# Side-chain changes in a minibinder against a ubiquinol-cytochrome c chaperone domain

The target was a ubiquinol-cytochrome c chaperone domain-containing protein from Alphaproteobacteria. Its site combined a helical surface, bearing Arg137, Leu141, Asn144, Leu145 and Arg148, with an acidic and partly hydrophobic loop running from Leu157 to Glu165. Lys12 and Lys114 also bordered it.

Target sequence: MDKKLLIDIYKKILDQSNKRFFFDKVKVSESFSSRVEIFQLNIIFVLYFCEEKKISKKFSKNLINYFLDDMESAIREIGVSETSIGRKKRIIAENFYGRLYSYTEIFKNKKLDKKLIEKKLKKNFKSSEIEYGSLLRYIVLNINLFSRLNKISFINLDFDYVDLE

The starting binder had 74 residues and met the site mainly through its second helix, with help from the first.

Starting sequence: EDEDMSEDENEEIEPILRYLYGYMVAVIRMLFDLYRQADENGADEELLDMIDYLIALAYAIKIEIRFRIRKIRN

Predicted starting complex, target first:
Amino acid sequence: MDKKLLIDIYKKILDQSNKRFFFDKVKVSESFSSRVEIFQLNIIFVLYFCEEKKISKKFSKNLINYFLDDMESAIREIGVSETSIGRKKRIIAENFYGRLYSYTEIFKNKKLDKKLIEKKLKKNFKSSEIEYGSLLRYIVLNINLFSRLNKISFINLDFDYVDLE
Amino acid sequence: EDEDMSEDENEEIEPILRYLYGYMVAVIRMLFDLYRQADENGADEELLDMIDYLIALAYAIKIEIRFRIRKIRN
């Protein structure tokens, strides 16, 4: 898989995760942990698409590894010791894979269980200030979009997320 | 398939696709407005979900048009 495609896809995910509507409309905290939750969600849409459209498993593994390496760099920047990095990276990976499996199991269902999605969002984001209705709507809109995206468009970097207005 | 089209036919189609892309941007804006107005006027969750379904389809169509434009140029 083209390394340029991987980097360009990752940048699209990062740009999406920095959109102001998450913080202004949805009321997600601007904390590191909350930003990581948004970022993980947006990566998971792409990984789900790749699984459903049978895009290279190597690409999905590389995308996940790129995310985990980026998280390792981020925790180094906040001062986590070299002796702790390995353990903290494993915890981040475990938490990410847990989210990947729980969200994608819900996404596979023909009828989305909105109550279950909202429960998982509350568990993961851990905030009473969030407009979970808006966040749920974001998920529903984007699952519907990604289920209809064309494999060839994706490989050529022609995909977008649905933004909340 | 688009790969079988001649370069001259592709050049005639590109302006049409660009027009349709702009039209889809406007359709998406109207659908978001429709959602907002329906919600403000007490529409139930089922109707709001149907409007959101249309928004997602409109986005998919817009992306497909952009892909076809870029395929002609590349």

All structures and binding effects described here were computed, not measured.

## The second helix and an outlying loop

The first variant changed binder Ala60, which grazed target Leu145 and Arg148, to Leu. It came out far behind the starting design in the prediction and could not be placed reliably. The gap between the helices was probably too narrow for leucine.

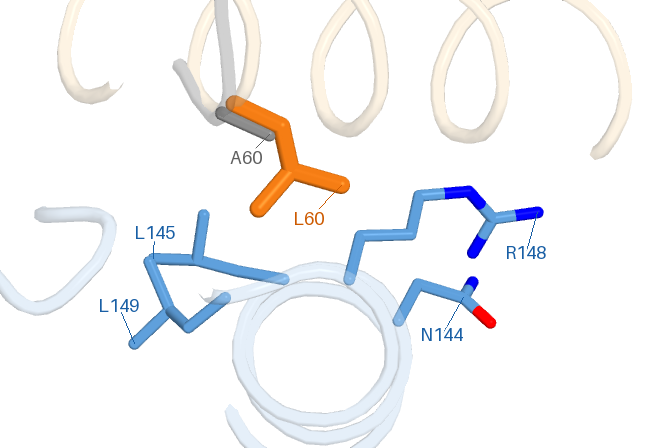
Ala60 to Leu, overlaid on the earlier pose near Leu145 and Arg148, with the old side chain gray, the new one orange and target residues blue. These views use one predicted model apiece and draw its polar contacts as dashes; only those that persist from model to model count as bonds in the text.

Next came Met5 to Leu, in a binder loop with no lasting target contact. The substitution was predicted to be neutral and was not kept. Leucine made no steady contact either, which likely explains the indifference.

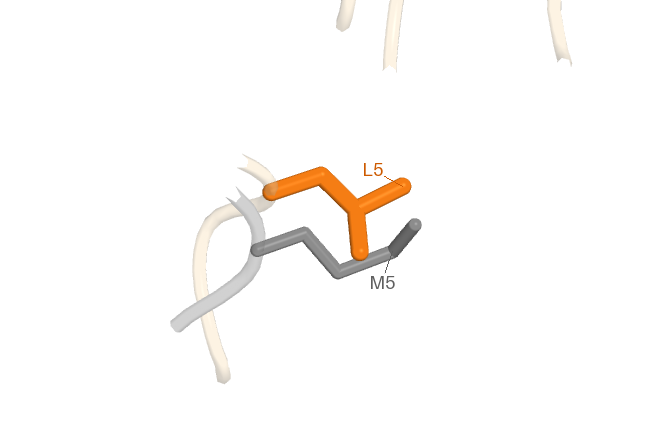
Met5 to Leu, with the old binder overlaid on the new pose and no target residue nearby.

Binder Ile55, which rested against target Leu141, was changed to Tyr. This was predicted to impair binding severely, and the binder's position became uncertain. A long ring with a polar tip may have fitted poorly where a compact aliphatic group had met the leucine.

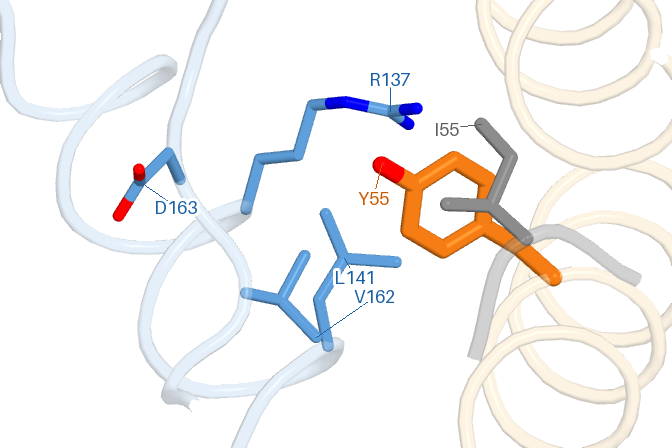
Ile55 to Tyr, with target Arg137, Leu141, Val162 and Asp163.

Glu64 to Gly removed a binder side chain that hydrogen-bonded to target Asn150. The variant came out behind in the prediction, with no dependable binding geometry. Losing that bond may have mattered, as may glycine's tendency to loosen a helix.

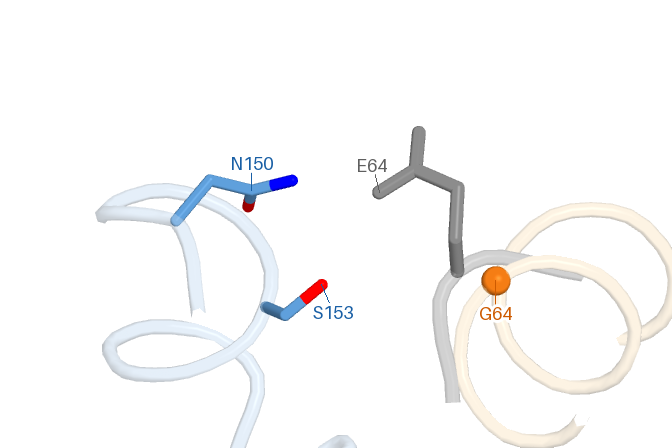
Glu64 to Gly, with target Asn150 and Ser153.

## Facing the target helix and acidic loop

Binder Tyr53 lay against target Arg148 and hydrogen-bonded to it. Changing Tyr53 to Glu was predicted to improve binding, and this variant became the best design so far. The glutamate only brushed target Asn144 and Arg148, while binder Ala60 now packed against Arg148. A smaller, negative side chain near the arginine may have let the helices settle together, although no salt bridge appeared.

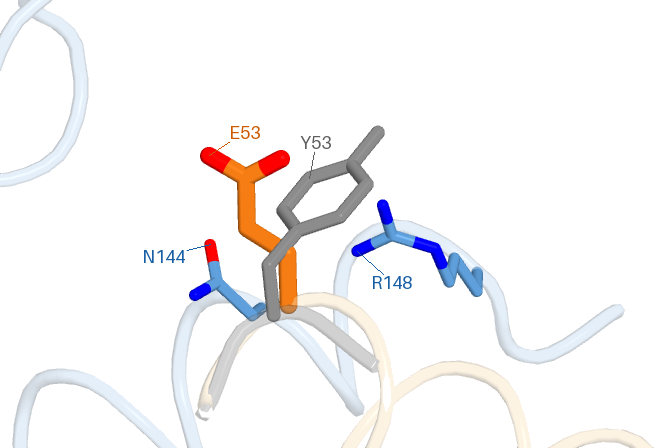
Tyr53 to Glu, with target Asn144 and Arg148.

With Glu53 in place, binder Ala56, which sat against target Asn144 and Leu145, was changed to Phe. The prediction was strongly deleterious and yielded no trustworthy complex. An aromatic ring probably needed more room than this spot offered.

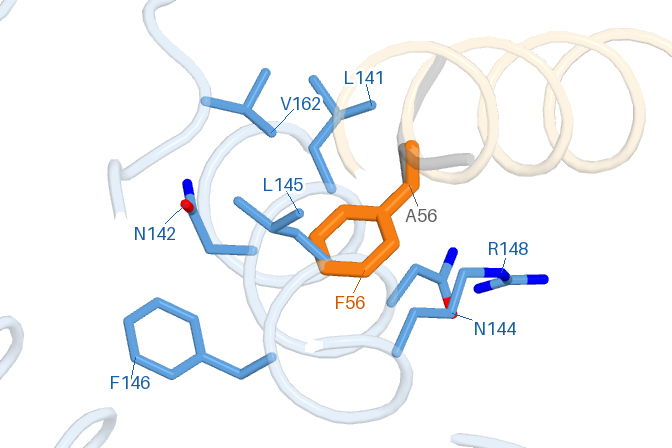
Ala56 to Phe, overlaid on the earlier pose near target Leu141, Asn144, Leu145 and Arg148.

Arg66 to Met replaced a binder residue that formed salt bridges with target Asp158 and Asp160, though it also lay near the like-charged Lys12. This variant fell far behind in the prediction, its placement unresolved. Attraction to the aspartates, which methionine could not supply, had apparently outweighed any repulsion from the lysine.

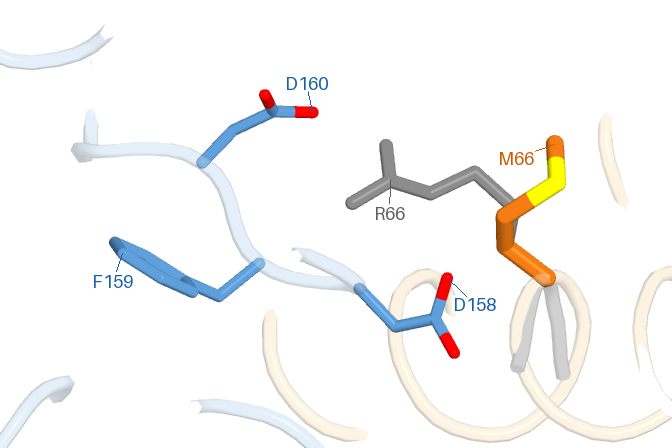
Arg66 to Met, with target Asp158, Phe159 and Asp160.

The next variant combined Ala56 to Val, at the binder position facing target Asn144 and Leu145, with Ala58 to Ser, where there was no steady contact. The pair was predicted to be beneficial, and both were carried into the best design so far. Val56 kept alanine's partners and added target Leu141, while Ser58 stayed out of contact. Elsewhere, binder Phe32 reached target Leu164 and binder Lys62 formed a salt bridge with Asp160, but binder Ile55 and Phe67 lost touch with Leu141 and Asn156, respectively. Snugger hydrophobic packing was a plausible reason, though neither substitution was tested alone.

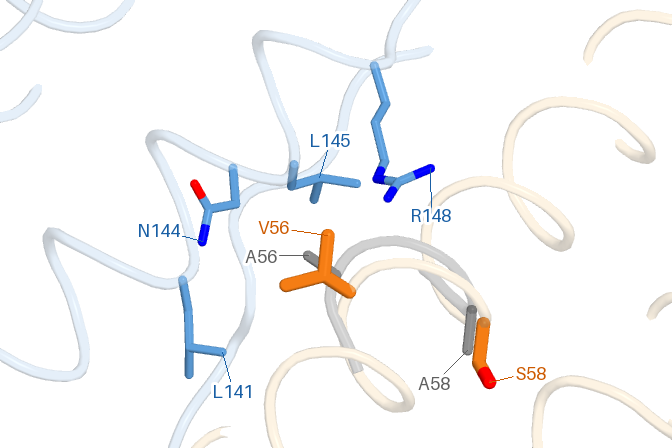
Ala56 to Val and Ala58 to Ser, with target Leu141, Asn144, Leu145 and Arg148.

Asp52 to Tyr was then paired with Ile63 to Arg. Binder Asp52 had touched target Leu141 and formed a salt bridge with Arg137, while Ile63 had nestled among target Leu145, Leu149 and residues 158 to 160. Predicted binding was badly impaired, and no convincing arrangement emerged. Either the lost charge pair or a charge forced into a largely hydrophobic patch could have been responsible.

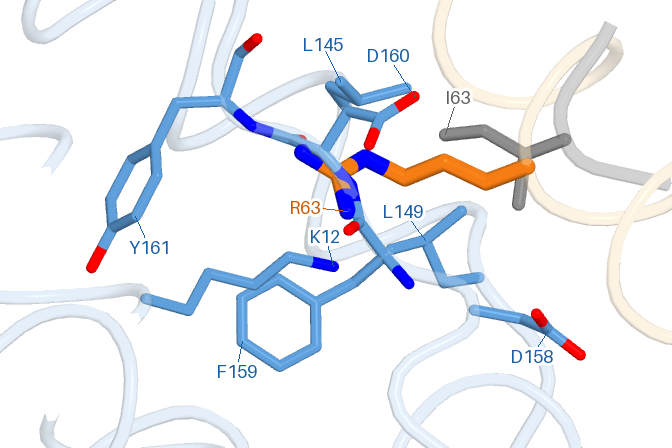
Ile63 to Arg, overlaid on the earlier pose near target Leu145, Leu149, Phe159 and Asp160.

## Around Arg137, Leu145 and Val162

On the binder's first helix, Tyr35, which leaned on target Arg137, was changed to Lys. The result was predicted to be highly deleterious. Lysine still touched Arg137 but brought a positive charge next to it, and binder Phe32 lost contact with target Leu164. Repulsion and the loss of the ring's broad surface were likely causes.

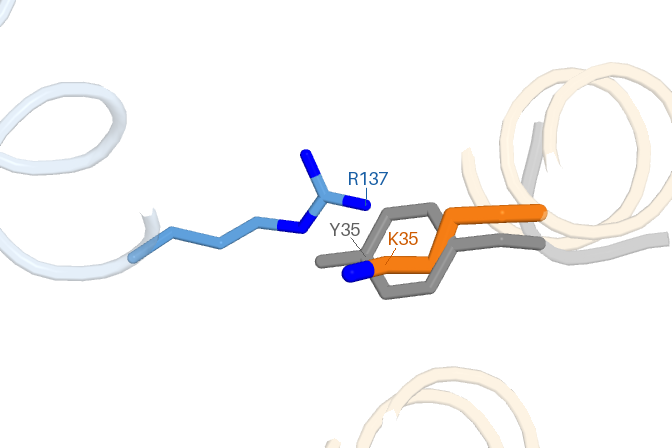
Tyr35 to Lys, with target Arg137.

Another variant joined Tyr35 to Leu with Arg66 to Asn, altering the binder's contact with target Arg137 and its salt bridges to Asp158 and Asp160. It trailed far behind in the prediction and had no well-defined position. The effects could not be separated, but the result agreed with the earlier losses of this ring and this charge.

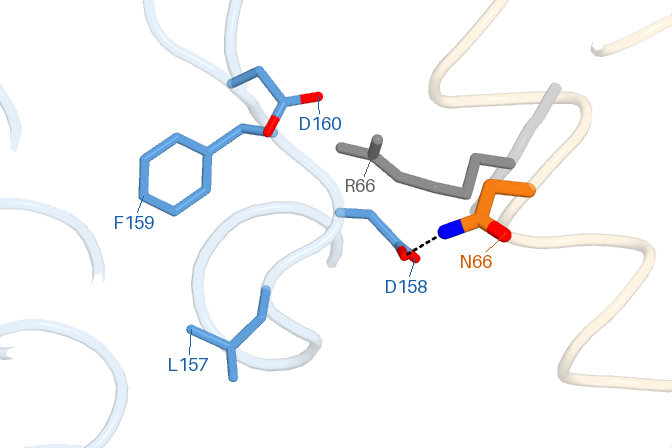
Arg66 to Asn, with target Asp158, Phe159 and Asp160.

Binder Tyr59 lay across target Leu145, Asp160 and Val162 and hydrogen-bonded to the backbone of Asp163. Tyr59 to Arg was predicted to impair binding greatly, leaving the complex in doubt. Despite the nearby acids, this spot seemed to need a ring that could cover hydrophobic residues while presenting a hydroxyl to the backbone.

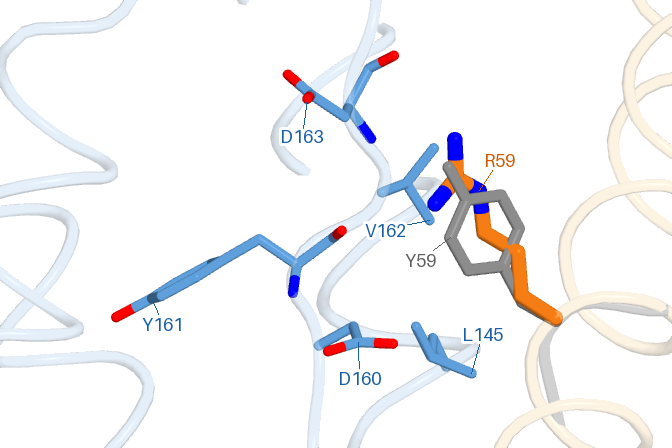
Tyr59 to Arg, overlaid on the earlier pose near target Leu145, Asp160, Val162 and Asp163.

Val56 to Met lengthened the binder side chain that met target Leu141, Asn144 and Leu145. The variant came out far behind in the prediction. Methionine kept Asn144 and Leu145 but traded Leu141 for Arg148. Binder Ile55 and Leu57 regained contact with Leu141 and Arg148, respectively, while Ile63 lost Asp158. The longer chain may have shifted the helix into a poorer fit, despite the added contacts.

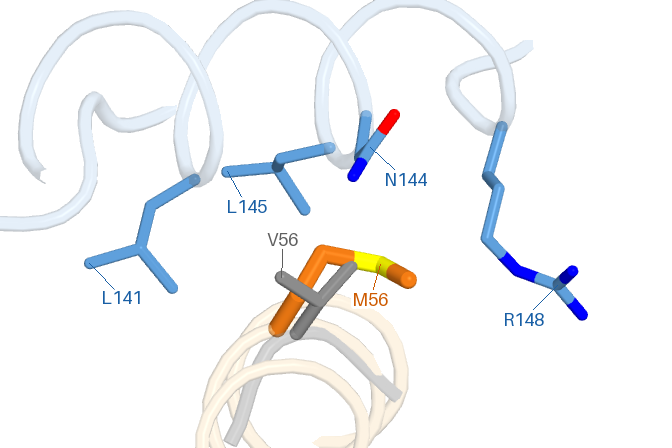
Val56 to Met, with target Leu141, Asn144, Leu145 and Arg148.

## The rim and center of the interface

Binder Phe67, whose ring rested on target Ile152 and Ser153, was changed to Gly. This was predicted to improve binding, and Gly67 joined the best design so far. Glycine only skimmed target Asp158. Binder Ile63 lost its contacts with Leu149 and Asp158, and binder Arg66 lost its salt bridge to Asp158. These changes did not explain the gain.

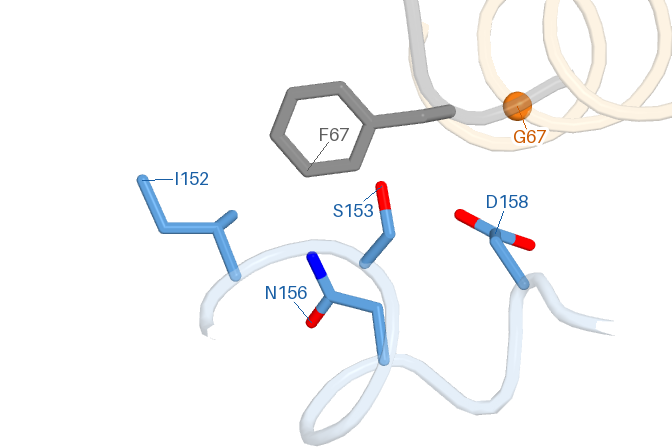
Phe67 to Gly, with target Ile152, Ser153, Asn156 and Asp158.

Phe32 to Glu altered a binder residue that touched target Arg137, Leu164 and Glu165. The variant came out behind in the prediction. Of those partners, glutamate kept only the like-charged Glu165. Binder Ile63 recovered Leu149 and Asp158, and Arg66 hydrogen-bonded to the backbone of Asp158, but this apparently did not make up for the missing ring.

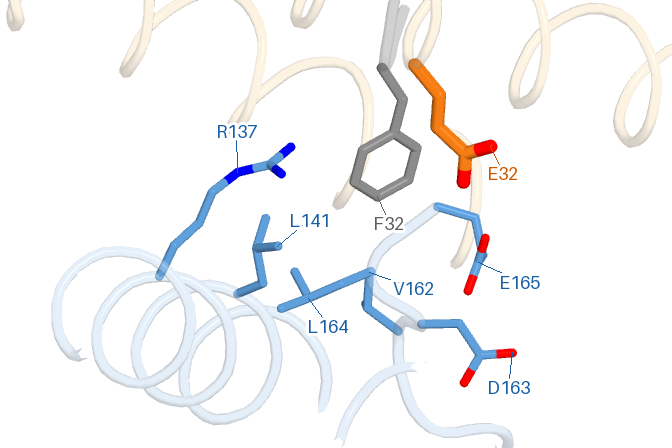
Phe32 to Glu, with target Arg137, Leu164 and Glu165.

Binder Val56, still against target Leu141, Asn144 and Leu145, was next changed to Trp. The substitution was predicted to be severely deleterious, and the binder could not be located with confidence. As with phenylalanine and methionine, the side chain was probably too large.

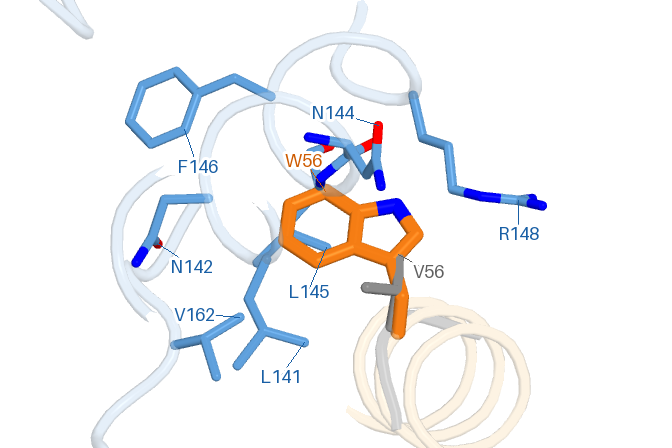
Val56 to Trp, overlaid on the earlier pose near target Leu141, Asn144, Leu145 and Arg148.

Phe32 to Glu was also tried together with Glu64 to Asp. Binder Phe32 touched target Arg137, Leu164 and Glu165, whereas Glu64 by then had no steady partner. The combination was predicted to impair binding. Glu32 again kept only Glu165 and Asp64 made no lasting contact, although binder Ala60 gained target Arg148 and Ile63 regained Leu149 and Asp158. Since Phe32 to Glu had fallen behind alone, it was the likelier cause.

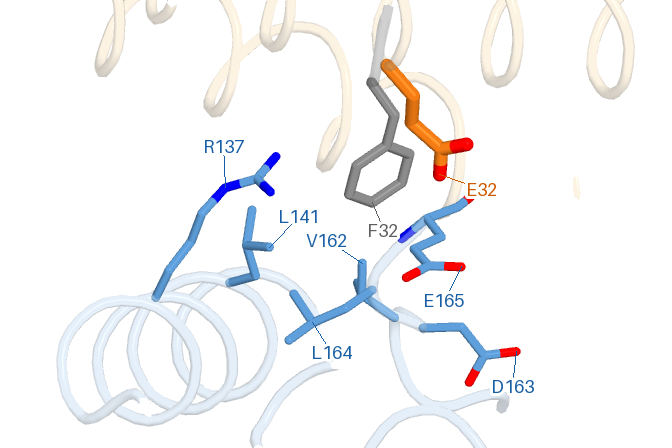
Phe32 to Glu in the double variant, with target Arg137, Leu164 and Glu165.

## What the target wants

The best design overall carried Tyr53 to Glu, Ala56 to Val, Ala58 to Ser and Phe67 to Gly. It came out far ahead of the starting design in the prediction, with a confidently modelled interface.

Final sequence: EDEDMSEDENEEIEPILRYLYGYMVAVIRMLFDLYRQADENGADEELLDMIDELIVLSYAIKIEIRGRIRKIRN

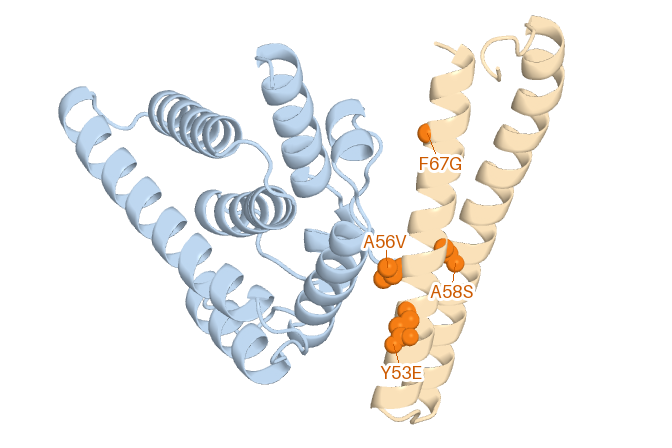
The final complex, with the target pale blue, the binder pale orange and the substituted side chains as orange spheres.

The predictions favored a close-fitting hydrophobic center on the binder: a small residue such as valine at 56 against target Leu141 and Leu145, alanine at 60 and isoleucine at 55. Ile63 covered target Leu145 and Phe159, though it was never changed alone. Aromatic binder residues were preferred at 59, over target Leu145 and Val162, and at 32 and 35, beside target Arg137. Rings were dispensable at 53 and 67, where glutamate and glycine did better.

Around this center, the predictions favored complementary charge, most clearly binder Arg66 facing target Asp160. The modelled interface also paired binder Lys62 with Asp160, Arg70 with Asp158, Asp52 with Arg137, and Glu45 and Asp49 with Lys114, although these were not tested individually. The changes they argued against were added bulk at binder positions 55, 56 and 60, charged replacements for the rings at 32, 35 and 59, glycine at 64, and loss of the positive charge at 66.